# A nanobody interface on a polymerase nucleotidyl transferase domain

The surface covered by this nanobody (VHH) spans helices, strands and loops of a polymerase nucleotidyl transferase domain-containing protein, and mixes hydrophobic side chains with charged ones. All structures and effects on binding described here were computed, not measured.

Target: MTEHYSKTIDEIVRRITEKISPLKVILFGSYAYGSPTKDSDIDLLVIKESSLPRHHRAKEVRRILRGMKVAVDIIVYTPEEIKKWEGVDTAFITGVLKKGKILYG

Starting nanobody: QVQLVESGGGLVQSGDSLRLSCTASGRLSIIKYVGWYRQAPGKRRELVADIYGKSITNYADSVKGRFTISRDNTKDTVYLQMNSLKPEDTAVYYCNAFDPQLMEEYWGKGTQVTVSS

Folding the sequences together gives this model.
Amino acid sequence: MTEHYSKTIDEIVRRITEKISPLKVILFGSYAYGSPTKDSDIDLLVIKESSLPRHHRAKEVRRILRGMKVAVDIIVYTPEEIKKWEGVDTAFITGVLKKGKILYG
Amino acid sequence: QVQLVESGGGLVQSGDSLRLSCTASGRLSIIKYVGWYRQAPGKRRELVADIYGKSITNYADSVKGRFTISRDNTKDTVYLQMNSLKPEDTAVYYCNAFDPQLMEEYWGKGTQVTVSS
Repeated sequence: MTEHYSKTIDEIVRRITEKISPLKVILFGSYAYGSPTKDSDIDLLVIKESSLPRHHRAKEVRRILRGMKVAVDIIVYTPEEIKKWEGVDTAFITGVLKKGKILYG
Repeated sequence: QVQLVESGGGLVQSGDSLRLSCTASGRLSIIKYVGWYRQAPGKRRELVADIYGKSITNYADSVKGRFTISRDNTKDTVYLQMNSLKPEDTAVYYCNAFDPQLMEEYWGKGTQVTVSS
């Protein structure tokens, strides 16, 4: 069970790091601190410099992951956006940064 | 833009139950992160419970075992079931949603819960 997730996550990270050179990749959600099932998405926060609007950034990453047999939910923030929210009391971003598993960077 | 409207608050006695509802004016089903916060007079707003996706829940220590968060995306509604209420639970309860793709946060106007001893 967990070995299947690990190999898939390792391949996802490899593709992302080779193709777009992120600063950091963080796993969150059920695969990081929940009880994942076969139908669970793999939730990733990718920290990367980008001039694209936020809602367009995930498209590039999803294209890189095309052909994977798993659903991946991808959020891409810039370092500046992370720093801007540092110290802002928002449960989502704070939770991801505190509880998430750093996969790269 | 998502607007959130809370309902179900009121005045109850210690030990009673209440169920709060938060109805979204948009498609809440797209927004994976939703939660409930509360603020008592003179205190900071604090997280009560949140839910990410279908089933990843988190609760403040003070409400664990008494409160349950759930969502029904077909009704664009988030619920907070509050059992065994205590005077310390008296607060304005706010619904919150966060769209991580847009980095946009949405808050309701709140609903008052008052628990008398």

Numbering runs sequentially along each chain, without an antibody scheme. Each round made swaps in the best design so far and was compared with it.

## CDR1, CDR2 and the end of CDR3

Round 1 swapped Y to L at position 33, Y to K at 52 and M to D at 103, and the modelled interface deteriorated sharply. All three original residues had rested on target aromatics: binder Y33 on F92, Y52 on F28 and F92, and M103 on Y77 and W85. The variant could not be placed reliably, and no single swap could be blamed.

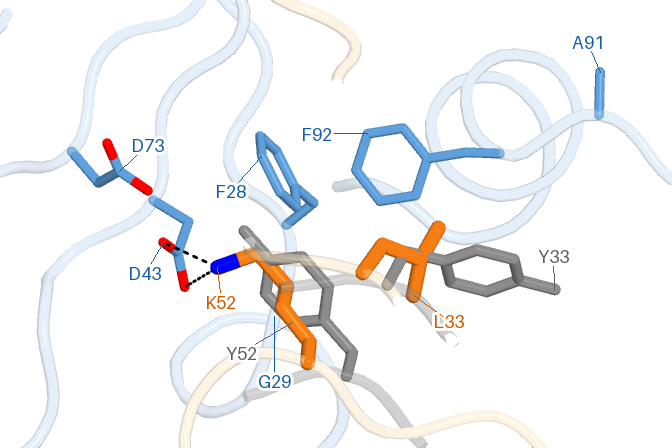
Y to L at 33 and Y to K at 52 near target F28, D43 and F92, with old side chains gray, new ones orange and target residues blue. Only one of the repeated predictions is pictured each time, with dashes for its possible hydrogen bonds; some don't hold up in repeat predictions, and the text doesn't count them.

Round 2 swapped E to N at position 105 in CDR3. The modelled interface improved, and the swap was kept. The glutamate had grazed target T90, and the asparagine only brushed W85, so contacts explained little. Removing a negative charge near the loop bearing target D89 may have helped.

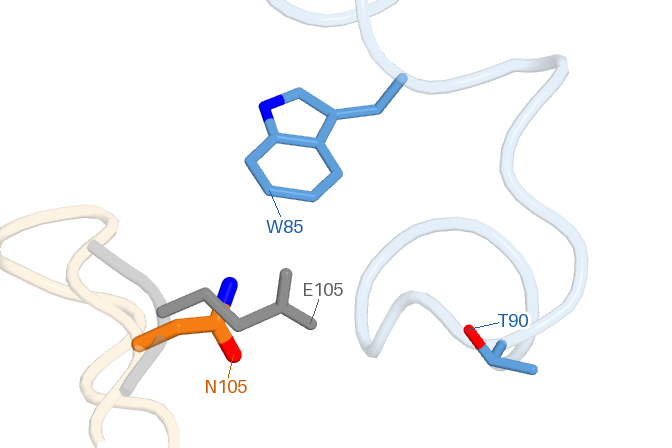
E to N at 105, with target W85 and T90.

In round 3, Y to H at position 33 and Y to D at 52 brought a large deterioration, leaving no dependable pose. Both tyrosines had packed on target F92, and Y52 had also hydrogen-bonded to target D43. An aspartate there would offer no ring and might repel that acid.

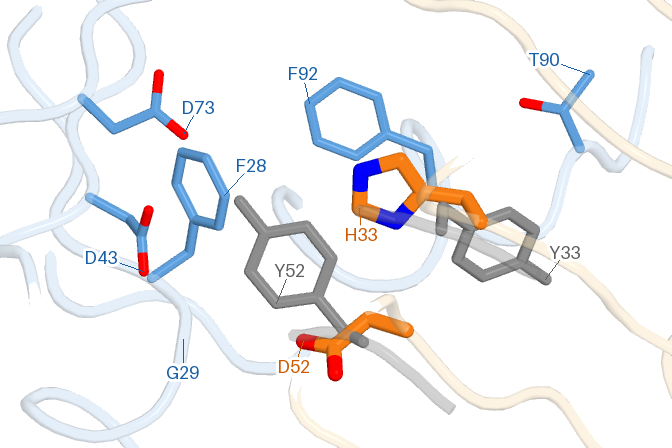
Y to H at 33 and Y to D at 52, with target F28, D43 and F92.

## The CDR3 tip and the acidic patch

Round 4 combined P to D at position 100, L to F at 102 and M to D at 103. The modelled interface deteriorated greatly, and its arrangement became uncertain. Binder P100 had lain on target I75 and F92, M103 had reached Y77, E81 and W85, and L102 had bonded to R54 through its backbone. Two acids were plausibly a poor match for this largely hydrophobic surface.

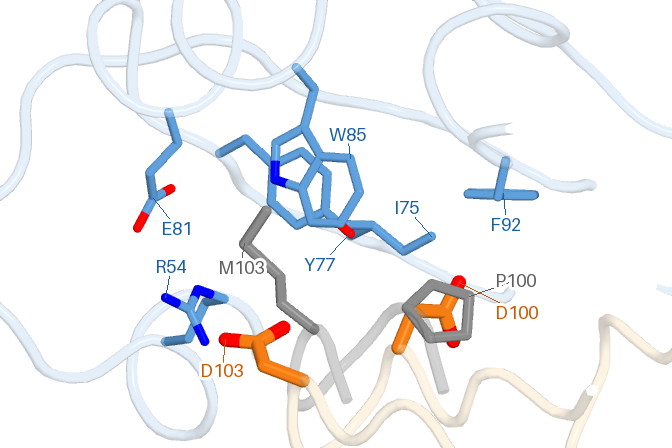
P to D at 100 and M to D at 103, laid onto the earlier design's pose, with target I75, Y77, E81 and F92.

Round 5 changed only K to H at position 32 in CDR1, and the modelled interface deteriorated severely. The lysine had formed salt bridges with target D41, D43 and D73. Histidine, shorter and mostly uncharged, probably could not serve this acidic patch, and no trustworthy pose emerged.

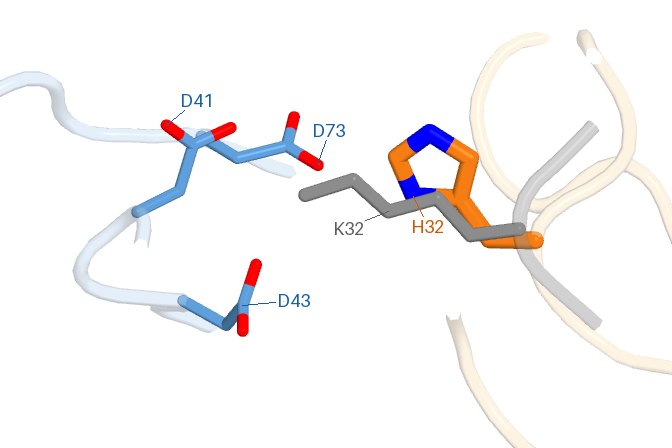
K to H at 32, with target D41, D43 and D73.

## CDR3 along the hydrophobic surface

With F to Y at position 98 and N to D at 105 in round 6, the modelled interface deteriorated and the pose was in doubt. Binder F98 had packed against target W85 and F92, where a hydroxyl might be hard to accommodate. The aspartate also restored a negative charge at 105, beside W85, so either swap could have been responsible.

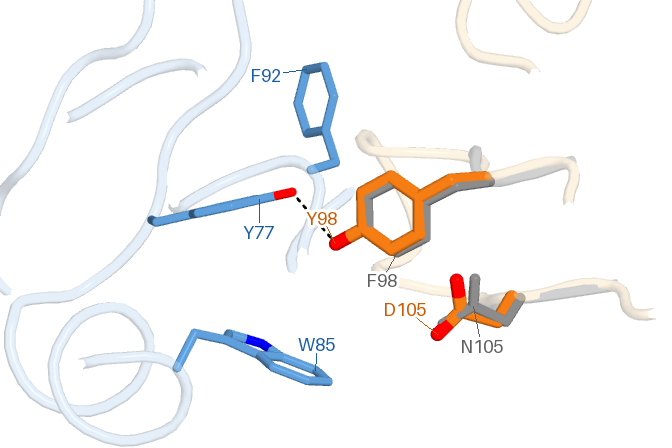
F to Y at 98 and N to D at 105, with target Y77, W85 and F92.

Round 7 swapped L to T at position 102, which improved the modelled interface and was carried forward. Both residues made the same backbone hydrogen bond to target R54. Elsewhere, binder N96 and F98 gained contact with target T90, while K32 and Y52 lost their bonds to target D43. These mixed changes did not clearly explain the gain.

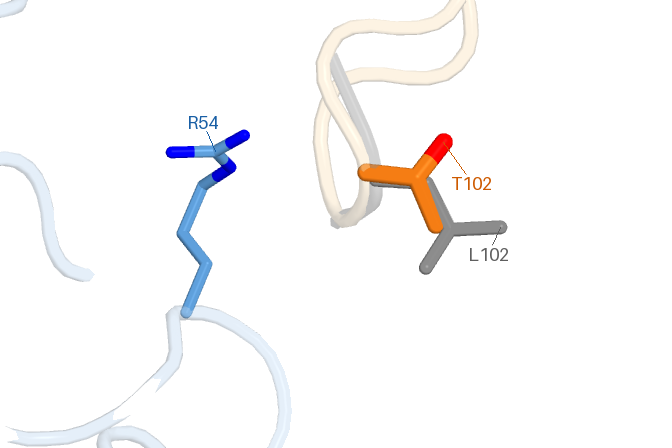
L to T at 102, with target R54.

Round 8 introduced I to A at position 56, P to I at 100 and N to Q at 105. The modelled interface improved, and all three were retained. Binder A56 kept target G29 but gave up S30 and Y33, and binder N58 now packed on that tyrosine. Like the proline, I100 lay on target I75 and F92 with a backbone bond to Y77, while Q105 stayed on W85. Binder Y52 gained packing on target D43 and I75. The credit could not be assigned to one swap.

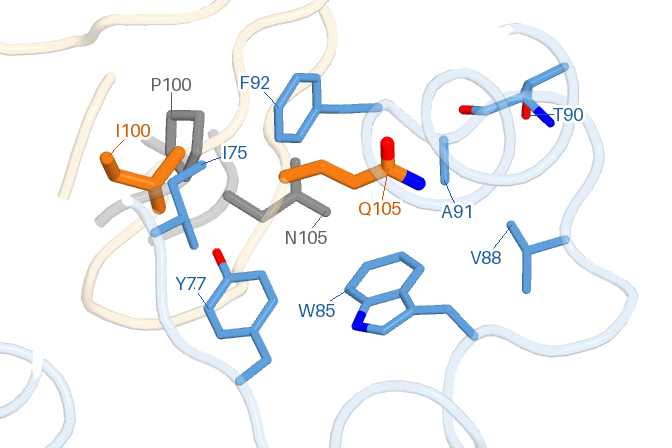
P to I at 100 and N to Q at 105, with target I75, Y77, W85 and F92.

## The tyrosines beside target F92

Round 9 swapped Y to K at position 33, and a steep deterioration of the modelled interface followed. The tyrosine had packed on target F92, for which a flexible, charged chain is presumably a poor partner. The variant had no convincing pose.

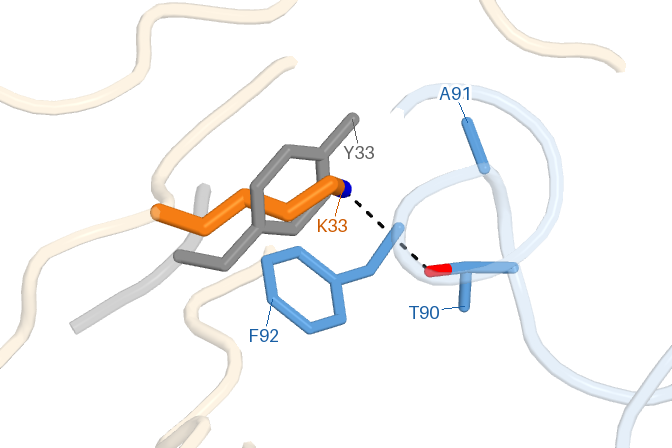
Y to K at 33, with target T90, A91 and F92.

In round 10, Y to L at position 52 in CDR2 made the modelled interface deteriorate markedly. Leucine still touched target F28 and F92 but missed D43 and I75. Binder K32 regained its salt bridge to target D43 without making up the loss. Hydrophobic character alone seemed insufficient without the reach of tyrosine.

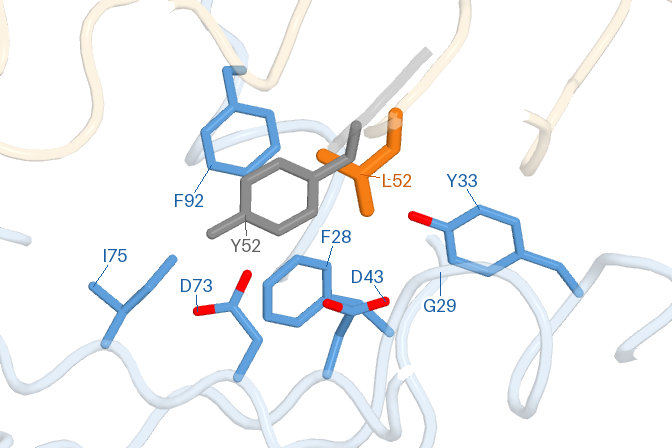
Y to L at 52, with target F28, D43, I75 and F92.

Round 11 swapped Y to S at position 52, S to Q at 55 and I to R at 100. The modelled interface deteriorated heavily, and the nanobody shifted. Binder S52 hardly reached target D43, and Q55 lost the serine's faint contact with target S30. R100 formed a salt bridge with target D73, but left F92 and approached the like charge of R62. Binder F98 and Q105 both came off target W85.

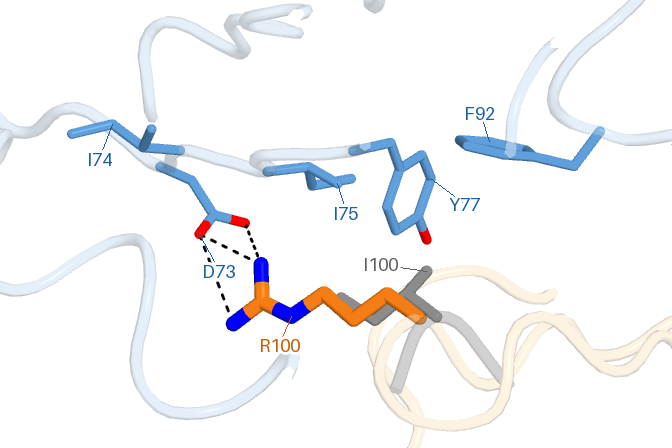
I to R at 100, with target D73, I75, Y77 and F92.

## CDR3 and the neighbouring CDR2 positions

Round 12 brought I to D at position 100, Q to S at 101 and M to W at 103, and the modelled interface deteriorated. Binder W103 extended the methionine's contacts to target K84 and W85. However, D100 traded packing on target I75 and F92 for contacts with R54 and Y77, and S101 lost target H55. The added contacts may not have compensated for the lost hydrophobic packing.

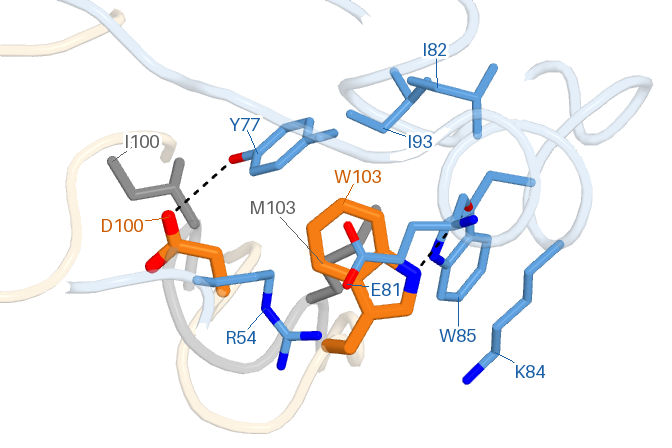
I to D at 100 and M to W at 103, with target R54, Y77, E81, K84 and W85.

In round 13, A to D at position 56, F to I at 98 and I to K at 100 caused a major deterioration, with no settled pose. The swaps removed the ring against target W85 and F92 and put charges where nonpolar residues had met target G29 and I75. Any of these could have contributed.

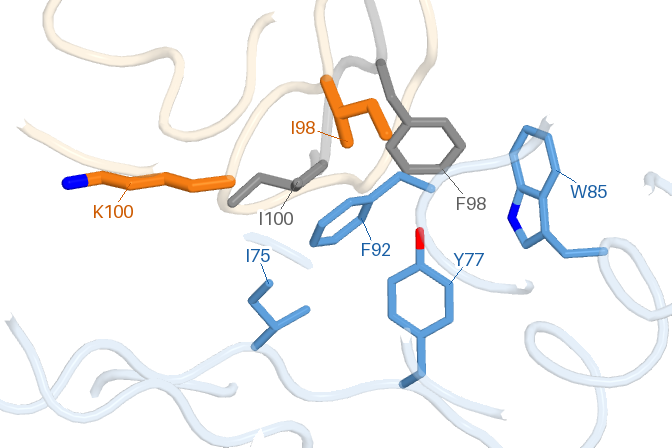
F to I at 98 and I to K at 100, with target I75, W85 and F92.

Round 14 swapped D to S at position 50, A to S at 56 and F to R at 98. The modelled interface deteriorated drastically and could not be positioned with confidence. Binder D50 had only skimmed target K99, and A56 had touched G29. Replacing the ring against target W85 and F92 with a charge was a plausible cause, though it was not isolated.

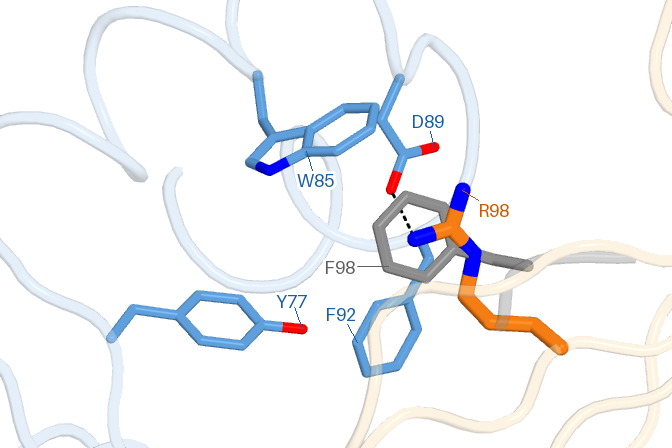
F to R at 98, with target W85, D89 and F92.

## CDR2 and the charged residues of the target

Round 15 swapped Y to K at position 52 alone, and the modelled interface deteriorated by a wide margin. The lysine formed salt bridges with target D41, D43 and D73 but abandoned F28, I75 and F92. Charge pairing apparently could not replace the ring's packing, perhaps because binder K32 already served the acidic patch.

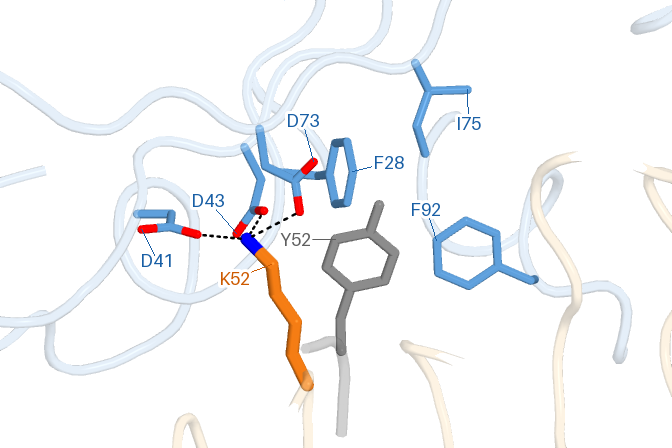
Y to K at 52, with target F28, D41, D43, D73 and F92.

Round 16 paired D to E at position 50 with Q to N at 101. The modelled interface improved, and both swaps were adopted. Longer by one methylene, binder E50 formed a salt bridge with target K99, which the aspartate had scarcely reached. N101 kept the backbone bond to target R54 but lost H55. The salt bridge offered a likely explanation, although neither swap was tested alone.

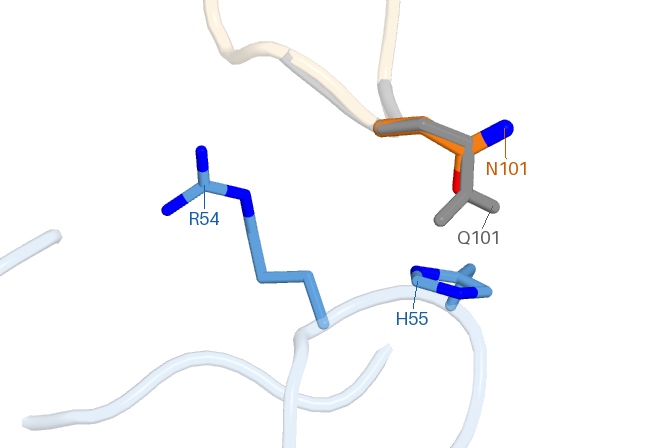
Q to N at 101, with target R54 and H55.

## The edges of CDR2 and CDR1

After A to V at position 56 in round 17, the modelled interface deteriorated. Both residues packed on target G29, and binder Y52 even gained a hydrogen bond to target D73, so contacts did not explain the result. A branched side chain may fit less well against the glycine.

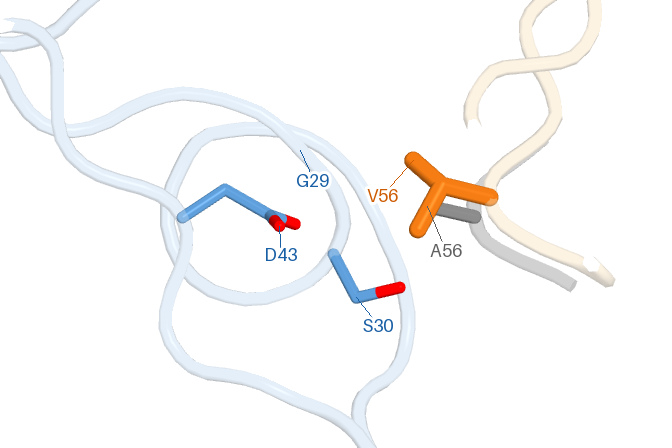
A to V at 56, with target G29, S30 and D43.

Round 18 swapped Y to L at position 33 alone, and the modelled interface deteriorated strongly. Leucine still packed on target F92, but binder E50 lost its salt bridge to target K99, which hydrogen-bonded to binder N58 instead. The tyrosine ring may both cover F92 and help position its neighbours.

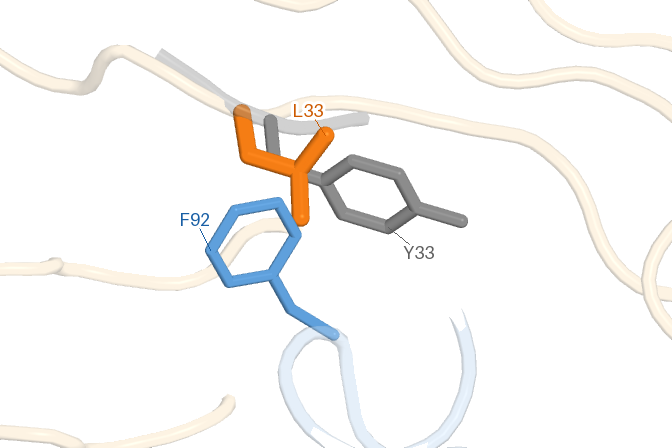
Y to L at 33, with target F92.

## The complete interface

The best design overall came from round 16. It carried E50, A56, I100, N101, T102 and Q105, and its modelled interface was confidently predicted and greatly improved over the start.

Final nanobody: QVQLVESGGGLVQSGDSLRLSCTASGRLSIIKYVGWYRQAPGKRRELVAEIYGKSATNYADSVKGRFTISRDNTKDTVYLQMNSLKPEDTAVYYCNAFDINTMEQYWGKGTQVTVSS

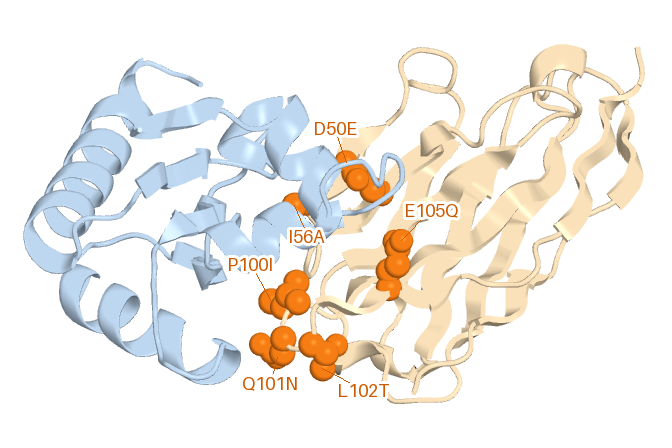
The final complex, with the target pale blue, the binder pale orange and side chains that differ from the start as orange spheres.

The predictions favored a hydrophobic cluster around target F92, formed by binder Y33, Y52, F98 and I100. Single swaps supported tyrosine at 33 and 52, where both leucine and lysine fared far worse. They also supported lysine at 32, facing the target's aspartates. Evidence for phenylalanine at 98, a nonpolar residue at 100 and methionine at 103, against target R54, Y77 and E81, came only from combined swaps.

At the margins, the predictions preferred alanine to valine at 56, threonine to leucine at 102 and a neutral amide to glutamate at 105. Less certainly, they favored a glutamate at 50 that reaches target K99. They argued against removing the binder's aromatic rings or putting charges into the hydrophobic cluster, even where new salt bridges resulted.